# An antibody Fv on the helices and loops of an HMA domain

The starting design was an antibody Fv modelled against an HMA domain-containing protein from Archaeoglobales, lying across its helices and the adjoining loops. No binding measurements enter this account: every structure and outcome was predicted.

Target sequence: MKVRLELSGLSCGGCIGVVKATLENAGAKVEKITLKEVEIEIEGDVEKYLKAIKEVGYDAKLKGKS

Starting design, numbered sequentially along each chain: VH: QVQLQQSGAEVKKPGESLKISCEASGYTFTNYAIGWVRQMPGKGLEWMGIIFPKLGFARYSPPFQGQVTITADRSITTAYLEWSSLKASDTAMYYCARLDHSKPDFWFDPWGQGTLVTVSS VL: DIQMTQSPDSLAVSLGERATINCESSQTLLDVDGKKNLLAWYQQKPGQPPKLLISWGTTRASGVPDRFSGSGSGTSFTLTISSLQAEDVAVYYCQQLHSLDITFGQGTRLEIK

Modelled complex:
Amino acid sequence: MKVRLELSGLSCGGCIGVVKATLENAGAKVEKITLKEVEIEIEGDVEKYLKAIKEVGYDAKLKGKS
Amino acid sequence: QVQLQQSGAEVKKPGESLKISCEASGYTFTNYAIGWVRQMPGKGLEWMGIIFPKLGFARYSPPFQGQVTITADRSITTAYLEWSSLKASDTAMYYCARLDHSKPDFWFDPWGQGTLVTVSS
Amino acid sequence: DIQMTQSPDSLAVSLGERATINCESSQTLLDVDGKKNLLAWYQQKPGQPPKLLISWGTTRASGVPDRFSGSGSGTSFTLTISSLQAEDVAVYYCQQLHSLDITFGQGTRLEIK
């Protein structure tokens, strides 16, 4: 299942790298990521991924599914 | 004052295990990542990997994946670099360094003093 | 994987003279905002750990003297020491952080002529 998350608190490409690594560690496949949005392929509940992003110091919310 | 204090120099033989430490002070440990850098004698800096203490996961540079283990203990604000079986080619200086992944100054500052590891028969 | 190539490998400069160290990346380091570059410079004096000098290609870290400056954009960057001091004898490294696949340049050794 592909989901899009809105990101906030990212200021640079390094922050993008941290969010990507965090999502991959939680089991997501990261398709596309910018300072403001990430598209991931996941199985199961999106809340796991939102929580992981918050724990490394950023914020995220579900924007859409496809 | 933000400080990273590394454990002392080690002299080991091939095949032995080793765990070196990087103790952090002067800041909120879980708000920052700790990276490890190798410097072989007379050579440049090599990125090894990074740990995110709050989530407790590490990410490795490909040459080091499966060669070392990076861990952290939040209760004593310490990161670790560990070998299960040392090789002579592991002889190097090892630095830890702090990364502020929550701010725009996304660079390694400060660095620890280094731990010299010598592996010889 | 982004390759970082420094030039020269070493240089000798007289006290008080300008030293110039170059760093080239195999891909643009210009950040997604089109304004900042994901490039840092570090100084490693003999027997010491590395120390951050310049972040974002141009921003001096706290406590770094004004004689150190960074310039350039995209794939080509320069560290300049406007008036070399004896304490500036070191190896200088550029580093990219385009992703967490971090790479360092091979280093440039700076000596007093």

Heavy-chain F52, H101 and F106 and light-chain L100 gathered around target V18. Farther along that helix, heavy-chain F57 covered target A21, T22 and N25, and heavy-chain R59 formed a salt bridge with target E24. Heavy-chain K54 and L55 met the helix carrying target E55, while CDR-L1 lay against target C12, G13 and L35. Each mutant was compared with its parent, the best design up to that point.

## CDR-H2 and the helical face

The first mutant combined heavy-chain L55→I, F57→T and R59→Y. The leucine had touched target E55 and V56, and the other two had spanned target A21, T22, E24 and N25. It came out far behind in the prediction, with no reliable placement on the target. Losing an aromatic surface and a salt bridge together may have been responsible.

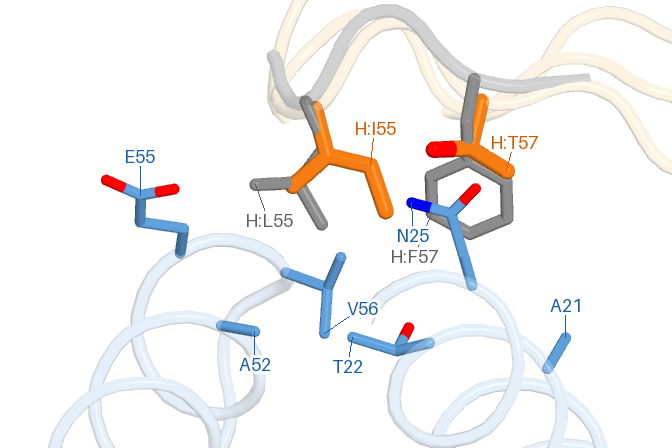
Heavy-chain L55→I and F57→T, laid onto the parent's pose near target A21, T22, N25, E55 and V56, with old side chains gray, new ones orange and target residues blue. Throughout, dashed lines are the polar contacts of just the one model drawn; the text follows the consensus of the predictions, so the two can differ.

Heavy-chain K54→G and F106→K came next, with light-chain D31→E. The lysine had contacted target E55, the phenylalanine target C12, G14 and V18, and the aspartate target C12 and the G13 backbone. The combination was computed to be strongly unfavorable, and its pose was uncertain. Burying a charge in place of the ring was a plausible cause, though not an isolated one.

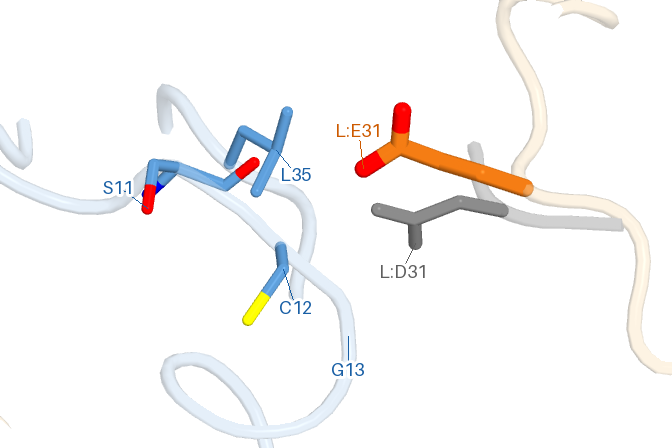
Light-chain D31→E, laid onto the parent's pose beside target S11, C12, G13 and L35.

Heavy-chain L55→R, made alone, replaced the leucine lying against target E55 and V56. The prediction put it level with the parent, and it was not kept. The arginine formed a salt bridge with target E55, hydrogen-bonded to target N25 and touched target A52. These gains may have been offset by the lost contact with target V56 and the cost of desolvating a charge.

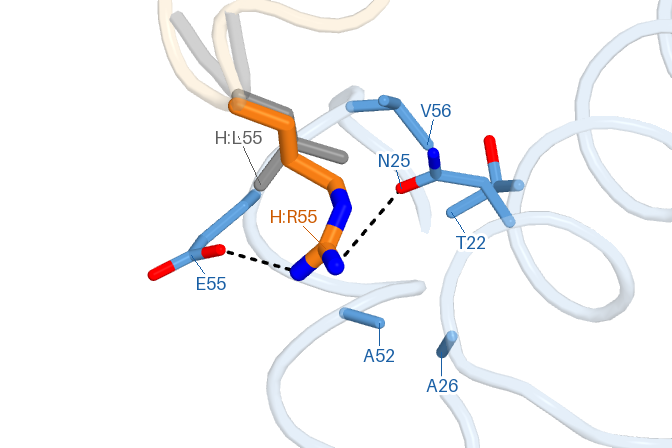
Heavy-chain L55→R among target N25, A52, E55 and V56.

Heavy-chain F52→L changed a residue resting on target V18. This mutant came out behind in the prediction. Leucine still reached the valine, and neighboring residues even gained contacts, so the contacts alone did not explain the result. The broader ring may simply have filled the space better.

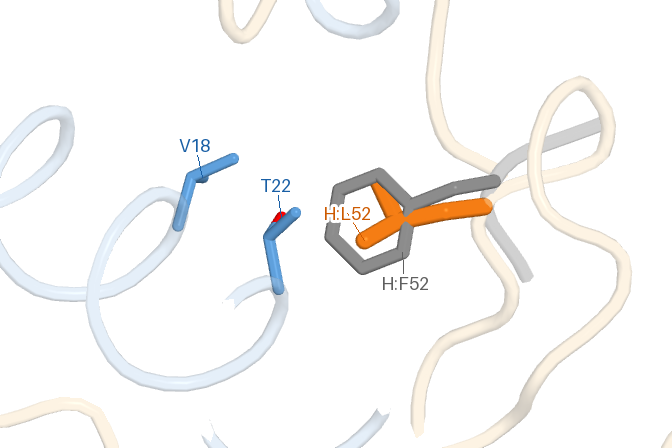
Heavy-chain F52→L beside target V18 and T22.

## The rim of the interface

Light-chain L38→S and L97→R altered residues that only grazed the target, the former at C12, G13 and G14 and the latter at G14. The pair was computed to be about neutral and was dropped. Serine made no lasting contact, and arginine remained marginal. Light-chain V32 gained contact with target C12 and G13 while heavy-chain H101 lost target V18, perhaps an even trade.

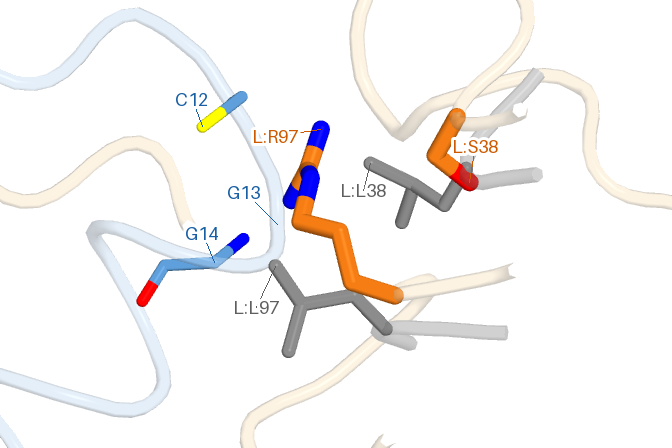
Light-chain L38→S and L97→R near target C12, G13 and G14.

In CDR-H3, heavy-chain S102→N and P104→Y replaced residues that brushed target Y58 and S11, respectively. The mutant came out even in the prediction, so the parent stayed. Tyrosine settled against target S11, but asparagine only skimmed target V56, G57 and Y58. Covering a small polar side chain probably offered little.

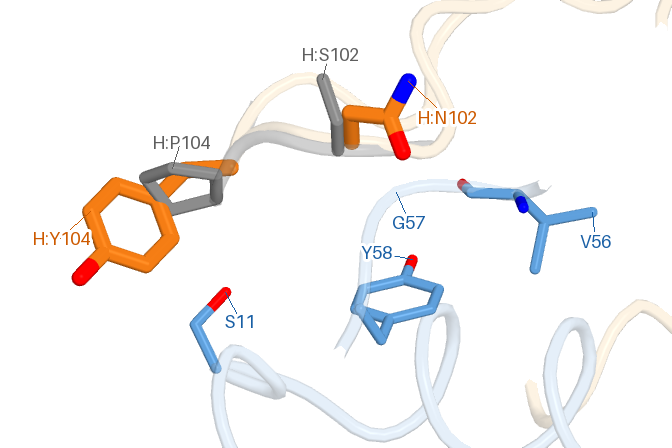
Heavy-chain S102→N and P104→Y near target S11, V56, G57 and Y58.

Heavy-chain K54→P, at a contact with target E55, was paired with light-chain L97→Y, at the fringe of target G14. The computed standing hardly moved, and neither was retained. Proline kept the contact, while tyrosine found no steady partner. Heavy-chain S102 reached target G57, but heavy-chain R59 lost target A21 and E24, and heavy-chain H101 lost target V18, suggesting that these contacts had some leeway.

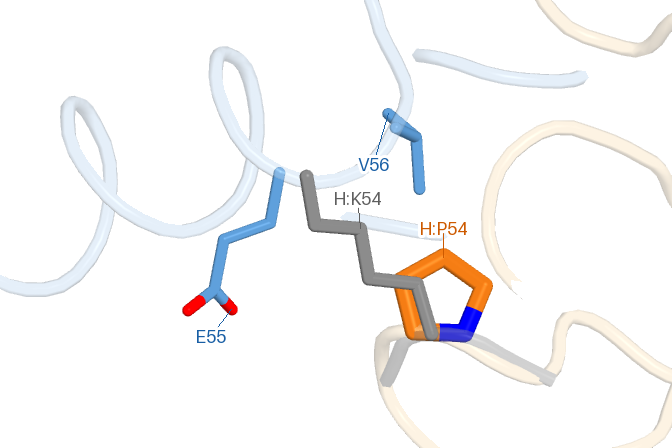
Heavy-chain K54→P beside target E55 and V56.

## Around the helix end at target E55

Heavy-chain L55→R returned with heavy-chain P104→F and light-chain H98→L. The original leucine had met target E55 and V56, the proline had just reached target S11, and the histidine had no regular contact. The set was computed to be unfavorable and gave no dependable pose. Since the arginine alone had been neutral, the other changes or their combination with it probably carried the cost.

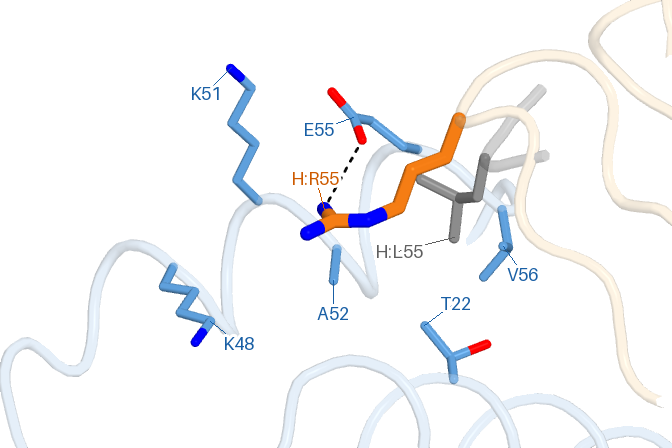
Heavy-chain L55→R with target T22, K48, K51, A52, E55 and V56.

Another mutant joined heavy-chain L55→R to heavy-chain S102→R, replacing the leucine on target E55 and V56 and the serine at the edge of target Y58. It came out ahead in the prediction and became the parent. Heavy-chain R55 again engaged target N25, A52 and E55, now keeping V56 too. Heavy-chain R102 lay against target G57 and hydrogen-bonded to its backbone, while heavy-chain F52 and H101 gained contact with target V56 and Y58, respectively. Exposed carbonyls near a helix end suit a long, positive hydrogen-bond donor. The gain thus seemed to come from the second arginine, alone or in concert with the first.

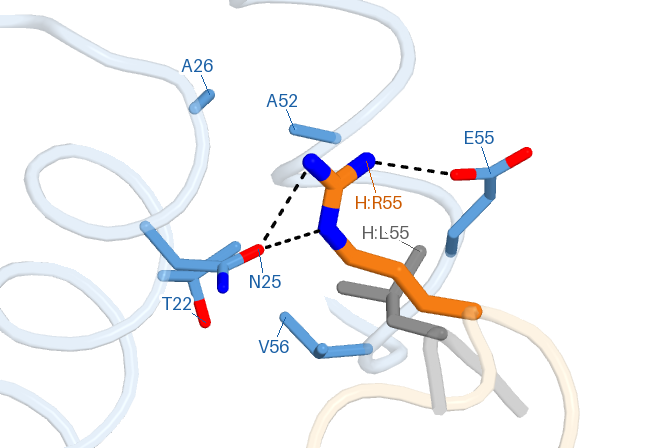
Heavy-chain L55→R with target T22, N25, A26, A52, E55 and V56.

Heavy-chain K54→Y, R55→D and R102→Q then replaced the lysine on target E55, the arginine linking target N25 and E55, and the arginine on target G57. The prediction left this mutant far behind, without a trustworthy pose. Removing positive charges and setting an aspartate beside target E55 probably turned attraction into repulsion.

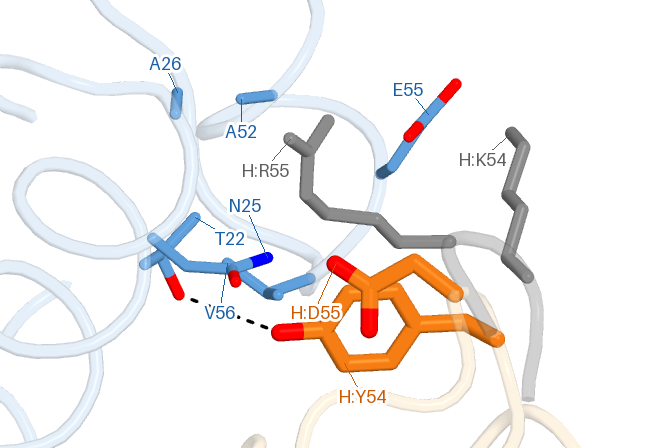
Heavy-chain R55→D and K54→Y near target N25, A52, E55 and V56.

## The light-chain loops and the heavy-chain aromatics

Light-chain I102→F changed a CDR-L3 residue that made no sustained contact with the target. It was computed to be favorable and was carried forward. The phenylalanine made none either, so the contacts offered no explanation. An indirect effect on loop shape or chain pairing was possible.

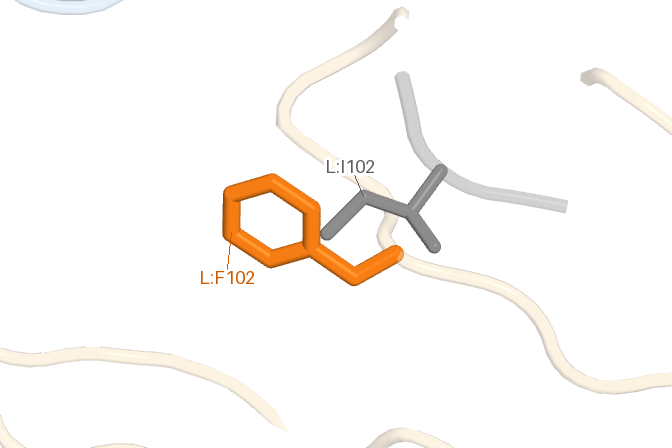
Light-chain I102→F, with no target residue close enough to be drawn.

Heavy-chain F52→H, F57→W and D105→N were made together. The first ring had touched target V18 and V56, the second target A21, T22 and N25, and the aspartate's backbone had hydrogen-bonded to target S11. The mutant came out far behind in the prediction. Tryptophan added a hydrogen bond to target T22, and heavy-chain R59 regained its salt bridge. However, both the histidine and light-chain L100 lost target V18, and the bonds to target S11 and N25 disappeared. Uncovering the valine may have outweighed the polar gains.

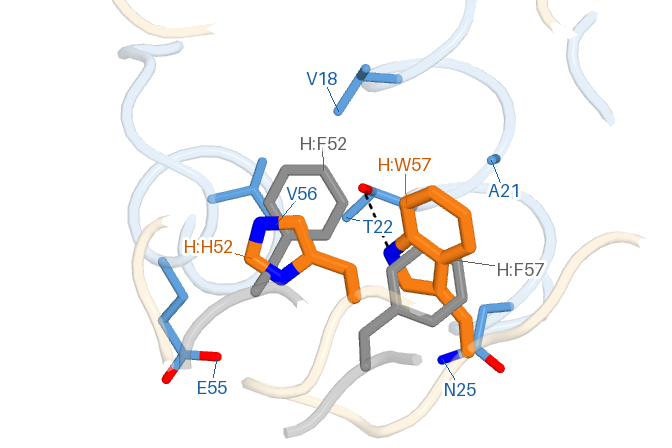
Heavy-chain F57→W and F52→H among target V18, A21, T22, N25 and V56.

Light-chain L38→F and L100→R replaced one leucine that by now rested on target C12 and G13 and another on target G17 and V18. Together they were computed to be strongly unfavorable, and no clear binding mode emerged. Where glycines allow such close approach, extra bulk or a buried charge was probably hard to accommodate.

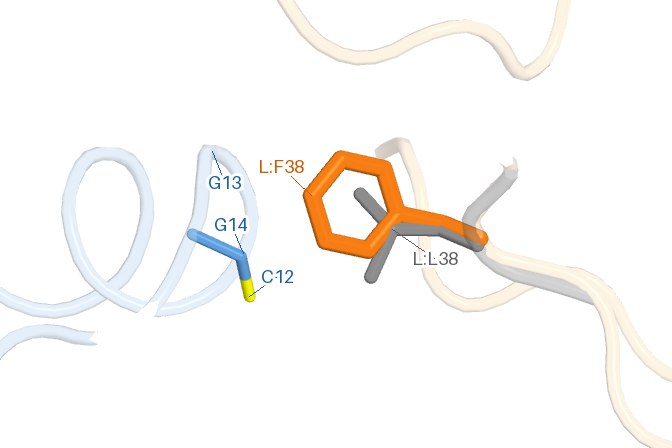
Light-chain L38→F, laid onto the parent's pose near target C12, G13 and G14.

The next mutant carried heavy-chain R55→W and F57→Y with light-chain D31→K. The arginine had bonded to target N25 and E55, the phenylalanine had covered target A21, T22 and N25, and the aspartate had met target C12 and the G13 backbone. It fell far behind in the prediction and could not be placed with confidence. Lost polar pairing was a likely reason, as tryptophan cannot form a salt bridge and a charged lysine side chain cannot accept a hydrogen bond.

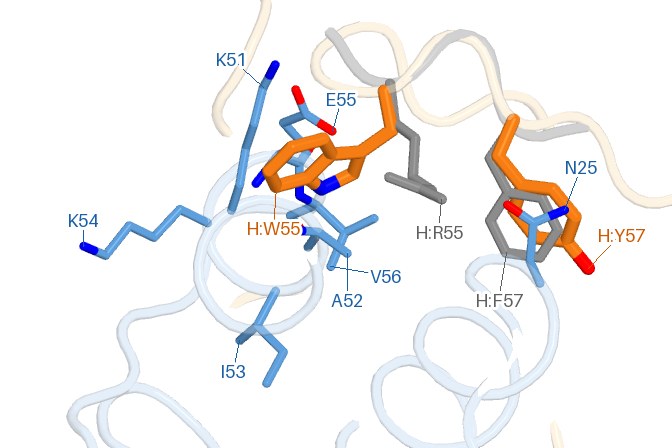
Heavy-chain R55→W and F57→Y, laid onto the parent's pose near target N25, A52, E55 and V56.

## The flanks and center of the site

Heavy-chain K54→V and P104→G were combined with light-chain V32→P. The old residues had touched target E55, S11 (faintly) and L35, respectively. This mutant came out ahead in the prediction and became the parent. The new valine met target E55 and V56, glycine lay loosely by target S11, C12 and C15, and proline had no stable contact. Heavy-chain R59 bonded to target E24 and the A21 backbone, and heavy-chain H101 shifted its packing from target Y58 to V56, which heavy-chain F52 released. Better nonpolar fit or a more pliable CDR-H3 may have helped, but no single change could be credited.

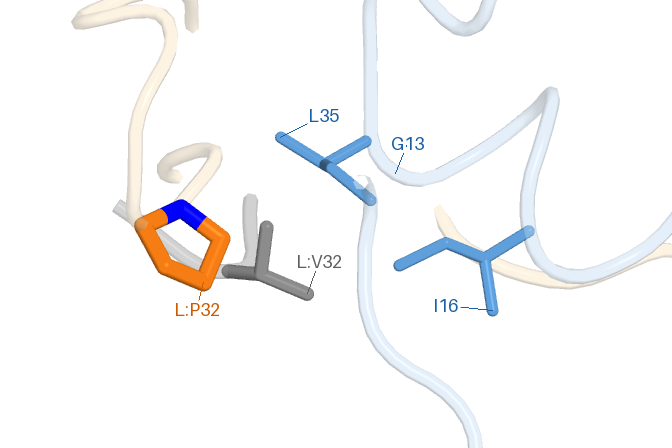
Light-chain V32→P near target G13, I16 and L35.

Light-chain L38→F was then made alone, where leucine lay against target C12 and G13. The change was computed to be unfavorable. The ring kept both contacts, but light-chain D31 lost its hydrogen bond to target G13 and heavy-chain H101 lost its packing against target V56. The larger side chain probably nudged the surfaces out of register.

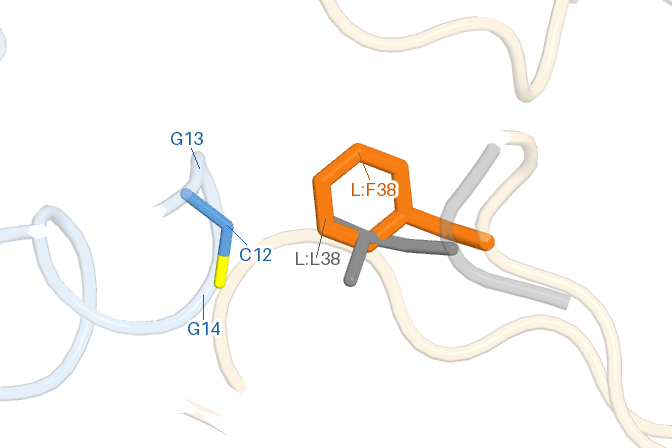
Light-chain L38→F beside target C12, G13 and G14.

Heavy-chain F57→H and F106→V replaced the ring on target A21, T22 and N25 and the ring on target C12, G14, C15 and V18. In the prediction, the pair came out far behind. Histidine hydrogen-bonded to target T22 but lost A21, and valine reached only target C12. Heavy-chain R55 and R59 also lost target V56 and A21, respectively. Reduced nonpolar coverage was the likely cause.

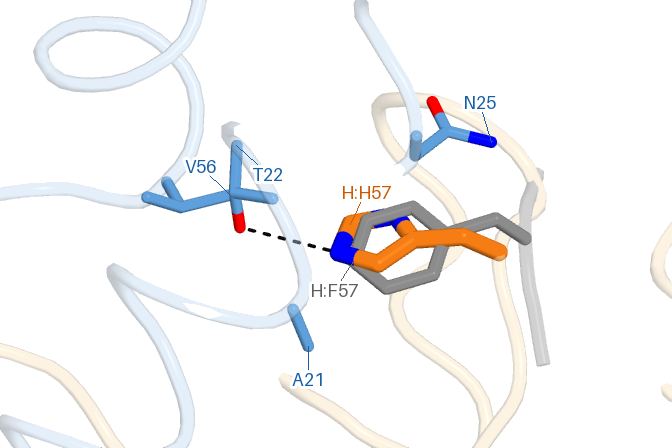
Heavy-chain F57→H among target A21, T22, N25 and V56.

## The interface as a whole

The best design carried heavy-chain K54→V, L55→R, S102→R and P104→G with light-chain V32→P and I102→F. It came out far ahead of the start in the prediction, with a confidently modelled interface.

Final design: VH: QVQLQQSGAEVKKPGESLKISCEASGYTFTNYAIGWVRQMPGKGLEWMGIIFPVRGFARYSPPFQGQVTITADRSITTAYLEWSSLKASDTAMYYCARLDHRKGDFWFDPWGQGTLVTVSS VL: DIQMTQSPDSLAVSLGERATINCESSQTLLDPDGKKNLLAWYQQKPGQPPKLLISWGTTRASGVPDRFSGSGSGTSFTLTISSLQAEDVAVYYCQQLHSLDFTFGQGTRLEIK

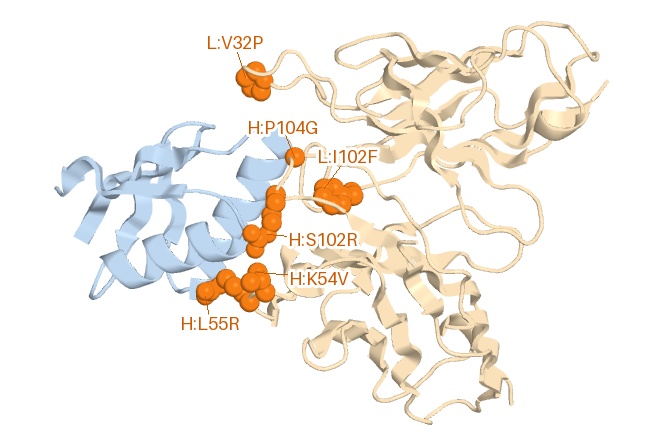
The final complex, with the target pale blue, the binder pale orange and side chains that differ from the start as orange spheres.

The predictions favored close packing around target V18 by heavy-chain F52, H101 and F106 and light-chain L100, extended along the helix by heavy-chain F57. Around this center they favored arginines: heavy-chain R55 at target N25 and E55, together with heavy-chain R102 at the backbone of the helix end (finally that of target E55). Heavy-chain R59 paired with target E24 less consistently. At target C12 and G13, the preferred arrangement was a short hydrogen-bond acceptor, light-chain D31, beside a moderately sized side chain, light-chain L38.

Heavy-chain positions 54 and 104 accepted varied side chains, and phenylalanine was favored at light-chain 102 without steady target contact. The predictions disfavored leucine at heavy-chain 52 and phenylalanine at light-chain 38. On the evidence of combined changes only, they also disfavored shrinking the other central rings, putting charge into the nonpolar center, and facing target E55 with an acid.